# Shaping a minibinder against a bacterial lyase/aldolase domain

How can a small helical protein cover exposed leucines, valines and prolines while accommodating the charged side chains around them? That is the problem at this site on a bacterial aromatic amino acid beta-eliminating lyase/threonine aldolase domain-containing protein. All structures and binding outcomes here are computed rather than measured.

Target sequence: MLRKHGAEGLRNRLRRDLANAQWLKQQVDAEAHWERVAPVPLQTVCVRYHPPGMSTEQANQHMQNWVQRINESGKAYLTPAMLKQRWMVRVSIGSLLTEREDVTAVWELMKSEARR

Starting binder, 94 residues: SNPFDFDKDFSKLSTEMFELLKSVFNEVTDKKVSSLKKLEAVYKLLEKLQKPQFKFMDRFSKDEKTTKEDHKKVMKLFKEIEKKFNEIAEIALQ

This is the structural model for those sequences.
Amino acid sequence: MLRKHGAEGLRNRLRRDLANAQWLKQQVDAEAHWERVAPVPLQTVCVRYHPPGMSTEQANQHMQNWVQRINESGKAYLTPAMLKQRWMVRVSIGSLLTEREDVTAVWELMKSEARR
Amino acid sequence: SNPFDFDKDFSKLSTEMFELLKSVFNEVTDKKVSSLKKLEAVYKLLEKLQKPQFKFMDRFSKDEKTTKEDHKKVMKLFKEIEKKFNEIAEIALQ
Repeated sequence: MLRKHGAEGLRNRLRRDLANAQWLKQQVDAEAHWERVAPVPLQTVCVRYHPPGMSTEQANQHMQNWVQRINESGKAYLTPAMLKQRWMVRVSIGSLLTEREDVTAVWELMKSEARR
Repeated sequence: SNPFDFDKDFSKLSTEMFELLKSVFNEVTDKKVSSLKKLEAVYKLLEKLQKPQFKFMDRFSKDEKTTKEDHKKVMKLFKEIEKKFNEIAEIALQ
């Protein structure tokens, strides 16, 4: 049975991207002081870090600082956004973050930098 | 210029998103459509859903008149769009 090479490639990519996005969503939901702040868009995971003892403004500034460090390092790019005065970042799956190992590395980097 | 009106903007977004979802659902369930075209339609659908949702979120975020109930409606809509997209993607993967 002959299959179109383009279809098989797209099928594998879509299956992988969906699984990686779901995995990251589960990681964020399980991690203390992290939350998903908008259940949108589909291959994008929107997250906020707000540890106890910080005001909203302090948490916003803290996120801006560690997200800037990550973005300037060139190891990843996290897209900043604001929702109702709460700063957040979007993690896009399927472009630069294609394999589970890539997604895992970025998530660990985010947690490590956020704790500094 | 064009001020945000939650009821109008929410209704417009909802209608637009579900018309797109319905159209692609029909495509991925059509036995005459190739697997490649179905998969391409899913990625195109993703792009077409994301931009209006982000645009709406930006306008919604800046509006001072929106209520806690309005926020709940938006989160519910976005969850339903995600659920429908995942359903369509699973069908296309078959």

The binder meets the target mainly through its second and third helices. Each round is compared with the baseline, the best design so far, and replacements carry forward only when they improve on it.

## Round 1: L39F, L49I, Q50R

Problem: What do these three helix 2 replacements do together?

Solution: With L39F, L49I and Q50R, predicted affinity falls sharply. Binder F39 keeps leucine's target partners, A7, L10 and R11, and I49 settles against target L42. However, R50 only grazes target P41, where glutamine packs, and binder S35 loses its hydrogen bond to target R11. No single replacement can be blamed.

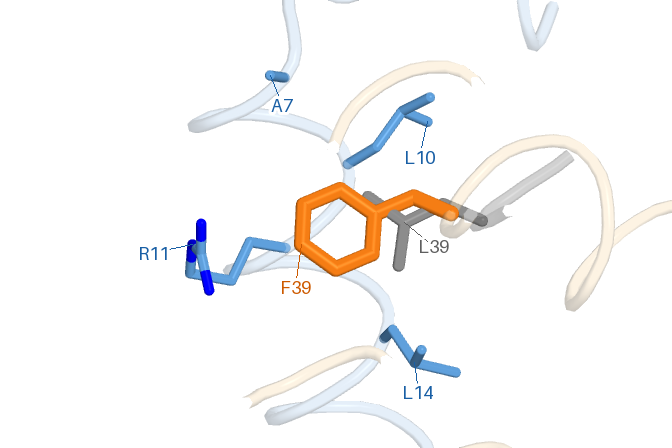
L39F near target A7, L10, R11 and L14, with the old side chain gray, the new one orange and target residues blue. The close-ups each come from a single predicted structure, whose polar contacts are dashed; the description keeps to bonds found in a majority of the models.

## Round 2: A89L

Problem: How does leucine compare with alanine here on helix 3?

Solution: A89L ranks far worse. Alanine just brushes target L14 and L18, and with leucine the binder cannot be placed reliably. The gap may be too narrow for a large side chain.

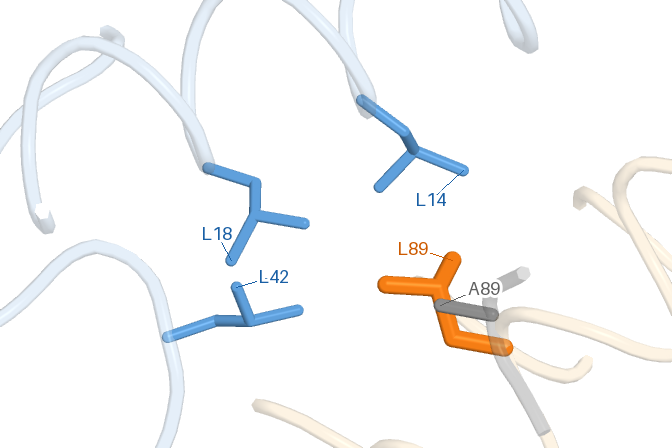
A89L beside target L14, L18 and L42.

## Round 3: F54L

Problem: What happens when this helix 2 ring becomes aliphatic?

Solution: F54L ranks about the same and is not adopted. Leucine keeps the packing against target P41 and R90 but gives up T44, suggesting that nonpolar bulk matters more here than aromaticity.

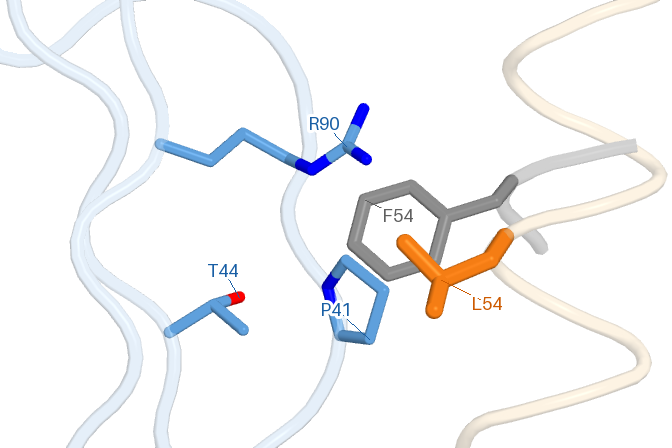
F54L with target P41, T44 and R90.

## Round 4: M57W

Problem: How does tryptophan fare late in helix 2?

Solution: Computed binding goes down with M57W. Tryptophan rests against target A38 and L83, which methionine hardly reaches, and binder Q50 gains a hydrogen bond to the target's P41 backbone. These gains leave the decline unexplained.

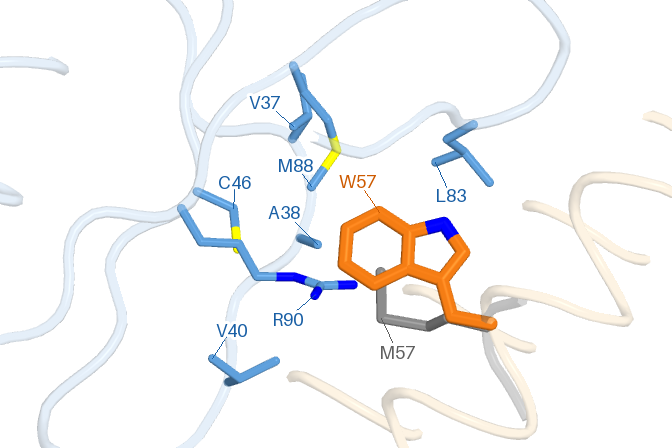
M57W among target residues including A38, L83 and R90.

## Round 5: Q53D

Problem: What follows when a helix 2 amide becomes a shorter acid?

Solution: Q53D makes the design far less likely to bind, by the model. Glutamine skims target V40, whereas aspartate presses against target P41. Shielding a charge from water beside a nonpolar ring is a plausible cost.

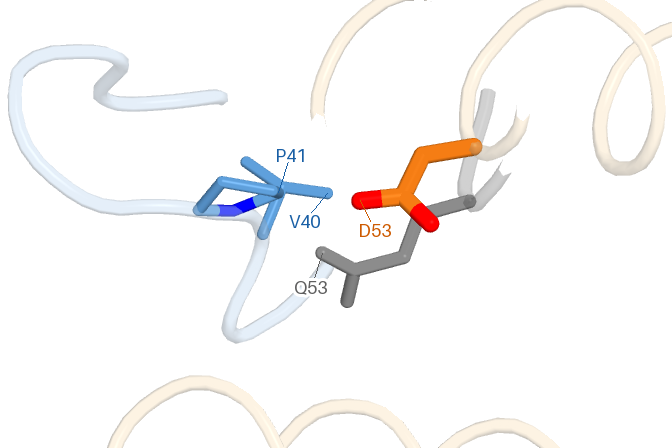
Q53D next to target V40 and P41.

## Round 6: F78K

Problem: What does lysine do in place of this helix 3 ring?

Solution: F78K ranks far lower. Phenylalanine covers target V40, while the lysine variant yields no dependable arrangement of the complex. This nonpolar patch probably suits a charged partner poorly.

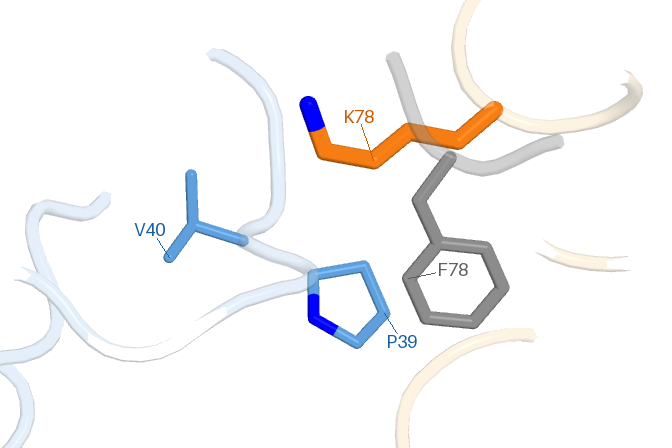
F78K near target P39 and V40.

## Round 7: E40L, F54A, E82M

Problem: What comes of replacing two acids and a ring?

Solution: Together, E40L, F54A and E82M send computed binding steeply down. Binder L40 packs against target L10, and M82 against target V40 and L42. But the salt bridge from binder E82 to target K25 disappears, and A54 keeps none of phenylalanine's steady contacts. Either loss could outweigh the added packing.

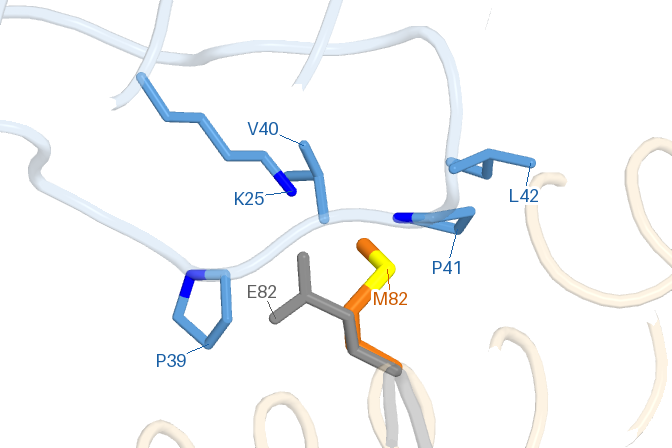
E82M with target K25 and P39 through L42.

## Round 8: L36I, V42L, A89F

Problem: How does reshaping three nonpolar side chains affect the design?

Solution: The L36I, V42L and A89F variant ranks far worse. In the baseline, binder L36 meets target G6 and A7, V42 meets target L14, and A89 lies near target L18. The variant's placement is uncertain. Crowding at position 89 would fit round 2, though it is not isolated here.

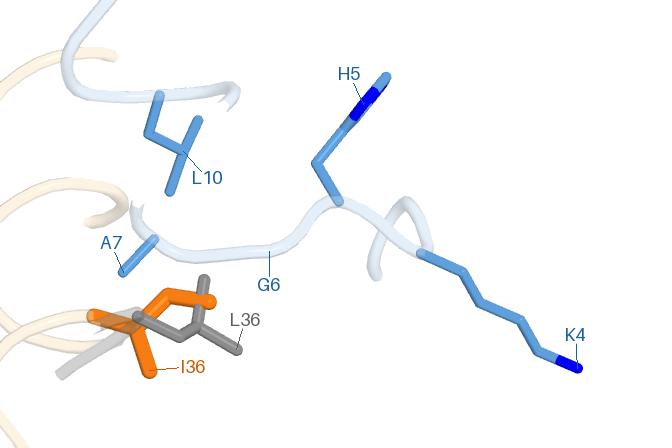
L36I beside target K4 through A7 and L10.

## Round 9: L39K, V42P, F60Y

Problem: What do lysine, proline and tyrosine bring to helix 2?

Solution: Predicted affinity falls greatly with L39K, V42P and F60Y. The original residues pack against the target's A7 to L14 helix and its K84, but no trustworthy pose emerges for the variant. Lysine may bury a charge, and proline, lacking a backbone NH, may disturb the binder helix.

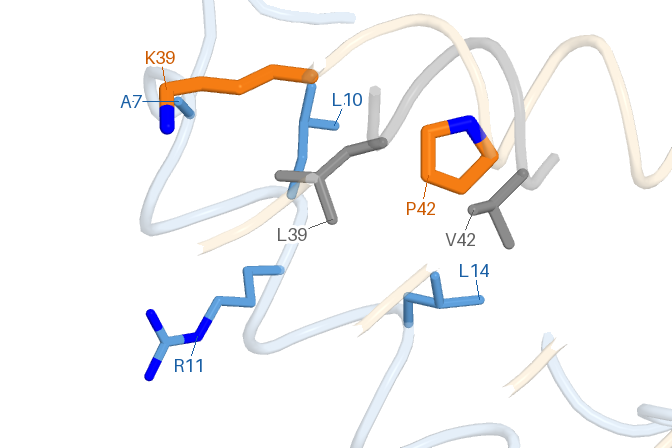
L39K and V42P facing target A7, L10, R11 and L14.

## Round 10: E82Y

Problem: How does tyrosine compare with glutamate opposite a target lysine?

Solution: E82Y ranks much lower. A hydrogen bond replaces the salt bridge to target K25, and packing against target L42 goes. As in round 7, losing the charge pair is a possible cause.

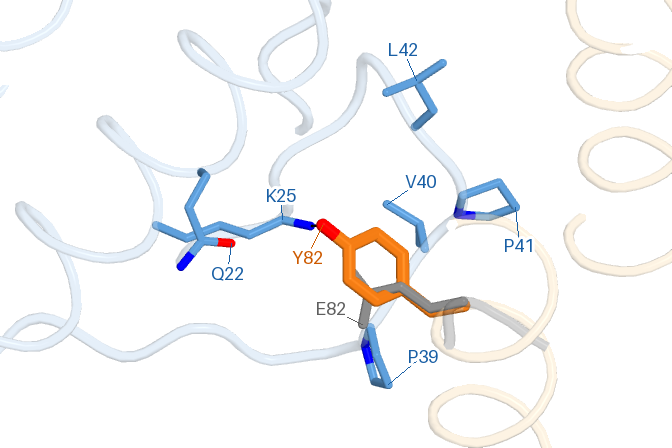
E82Y among target residues including K25 and L42.

## Round 11: Y43E, F54Y, S61F

Problem: What happens when the aromatic groups along helix 2 are redistributed?

Solution: By the model, Y43E, F54Y and S61F make binding much less likely. Binder E43 forms a salt bridge with target R13 but lacks tyrosine's packing and its hydrogen bonds to target D17 and the L14 backbone. Binder Y54 adds a hydrogen bond to target T44, while F61 trades serine's bond to the target M82 backbone for broader packing. The losses plausibly dominate, though the effects cannot be separated.

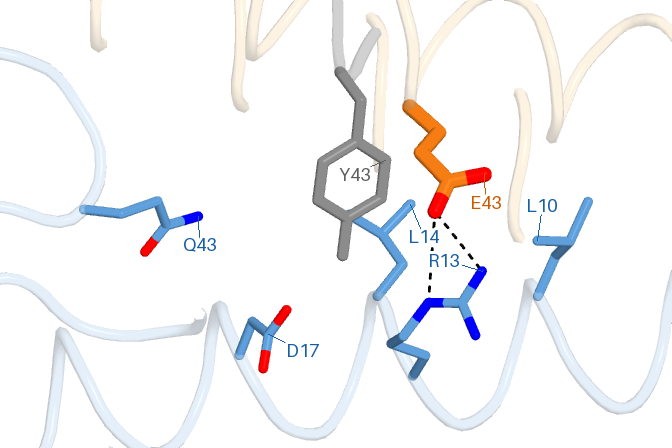
Y43E with target L10, R13, L14, D17 and Q43.

## Round 12: E40Q

Problem: What does neutralizing an acid at the interface edge do?

Solution: E40Q ranks better and joins the baseline. Both side chains only brush target L10, and binder Y43 stops packing against that leucine, so the contacts offer no clear explanation. Perhaps a neutral amide is easier to accommodate beside nonpolar surface.

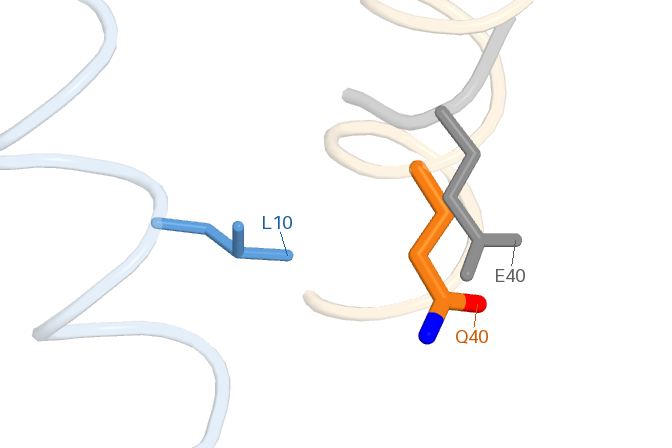
E40Q next to target L10.

## Round 13: S35D, Y43I, F78I

Problem: How do an aspartate and two isoleucines fare?

Solution: Computed binding goes far down with S35D, Y43I and F78I. Binder D35 turns a hydrogen bond to target R11 into a salt bridge. However, I43 touches only target L10, forfeiting tyrosine's hydrogen bonds, and I78 keeps target P39 but loses V40. Either missing ring could matter.

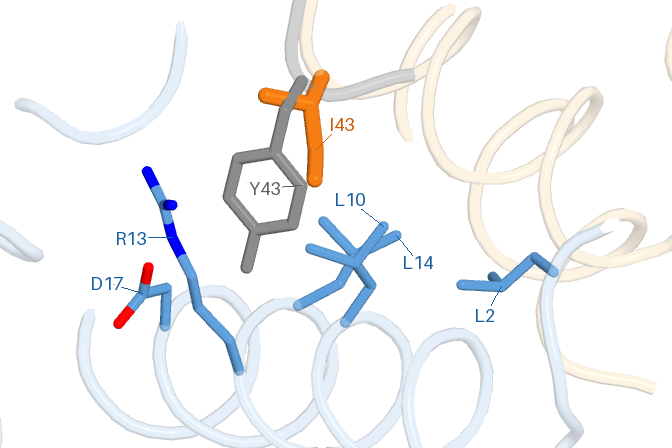
Y43I near target L2, L10, R13, L14 and D17.

## Round 14: Q53F

Problem: What does a ring do at binder position 53?

Solution: Predicted affinity falls with Q53F. In the current baseline, glutamine packs against target P41 and hydrogen-bonds to the target's L42 backbone. Phenylalanine keeps only the packing. Alongside Q53D, this suggests a preference for a neutral, polar side chain.

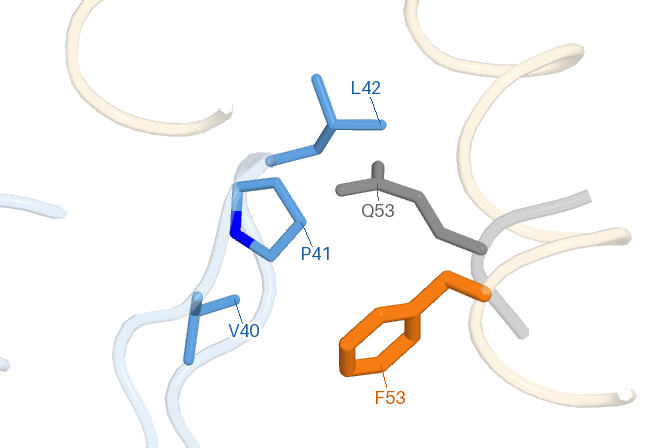
Q53F beside target V40, P41 and L42.

## Round 15: L46A, M57E, K79E

Problem: What results from trimming a leucine and adding two acids?

Solution: With L46A, M57E and K79E, predicted affinity rises, and all three enter the baseline. Binder A46 keeps target L42 but releases Q43. Binder E57 exchanges methionine's contact with target P39 for packing against L83 and a salt bridge to R90. Binder E79 reaches target P39, whereas lysine has no lasting partner. The new charge pair is an attractive explanation, but the credit belongs to the group.

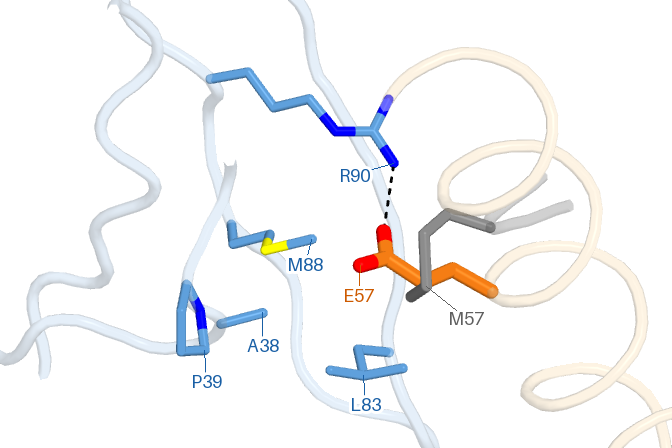
M57E with target A38, P39, L83, M88 and R90.

## Round 16: N86Y

Problem: How does a larger polar side chain fare on helix 3?

Solution: N86Y ranks lower. Tyrosine lies against target L18, which asparagine scarcely meets, and hydrogen-bonds to target K25. Meanwhile binder Q50 loses its hydrogen bond to target Q43, which may offset those gains.

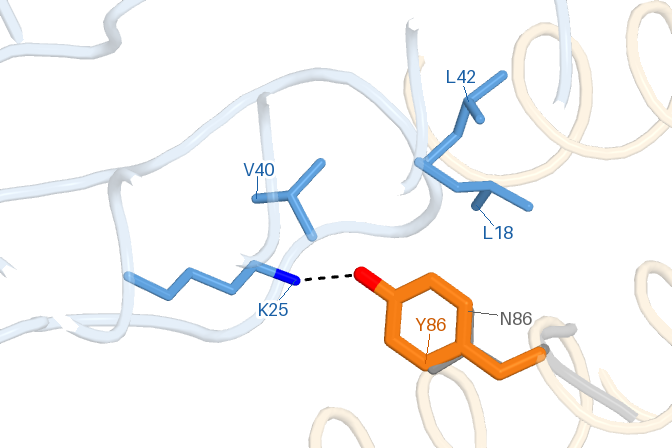
N86Y near target L18, K25, V40 and L42.

## Round 17: S35I, L39F, Y43K

Problem: What happens when three successive turns of helix 2 change?

Solution: The design with S35I, L39F and Y43K ranks far worse. The binder shifts, and none of the new residues holds a steady contact. Hydrogen bonds to target R11 and D17 vanish along with the nearby packing, suggesting that the original trio helps position the binder.

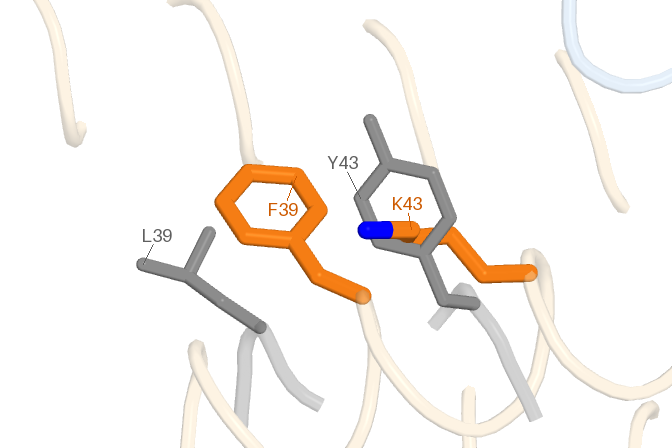
Y43K and L39F, with the old binder laid onto the new pose and no target residue close enough to draw.

## Round 18: F54D

Problem: How does an acid compare with a ring beside target R90?

Solution: F54D sends computed binding sharply down. Aspartate forms a salt bridge with target R90 but loses phenylalanine's packing against that residue and target V40. Binder Q50 also loses hydrogen bonds to target Q43 and the P41 backbone. A charge pair apparently cannot substitute for nonpolar bulk here.

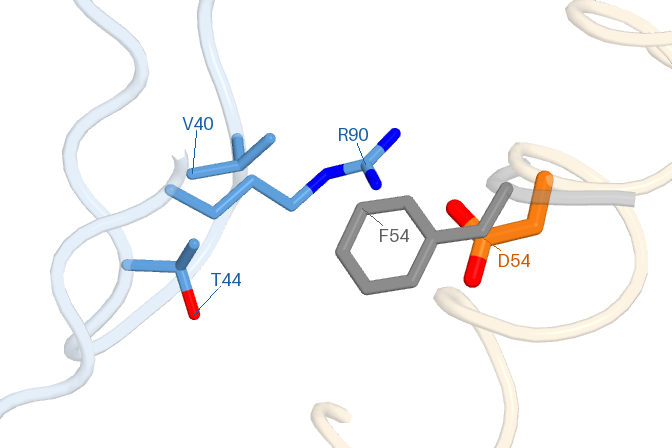
F54D with target V40, T44 and R90.

## The design with E40Q, L46A, M57E and K79E

The best design comes from round 15. It ranks far higher than the start, and its interface is predicted with confidence.

Final sequence: SNPFDFDKDFSKLSTEMFELLKSVFNEVTDKKVSSLKKLQAVYKLAEKLQKPQFKFEDRFSKDEKTTKEDHKKVMKLFEEIEKKFNEIAEIALQ

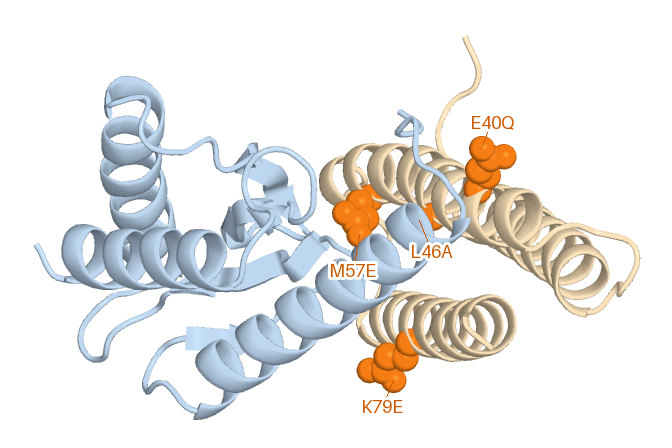
The final complex, with the target pale blue, the binder pale orange and side chains that differ from the start as orange spheres.

## What this target wants from a binder

Along the target helix from A7 to D17, the predictions favor nonpolar side chains at binder positions 36, 39, 42 and 93, with S35 hydrogen-bonding to target R11. Binder Y43 supplies both packing and hydrogen bonds. This picture rests on modelled contacts and grouped replacements rather than isolated tests.

Around the target's P39 to Q43 loop, they favor phenylalanine at binder position 78, phenylalanine or leucine at 54, and glutamines at 50 and 53 that can reach the target backbone. Binder glutamates at 57 and 82 pair with target R90 and K25, while binder F60, S61, D63 and T66 engage target M82 to K84. At binder position 40, glutamine is preferred to glutamate.

The predictions argue against aspartate at binder position 53 or 54, lysine at 78, removing the acid at 82, and extra bulk at 89. They also discourage adding large rings at 53, 57 or 86, even where those rings make new contacts.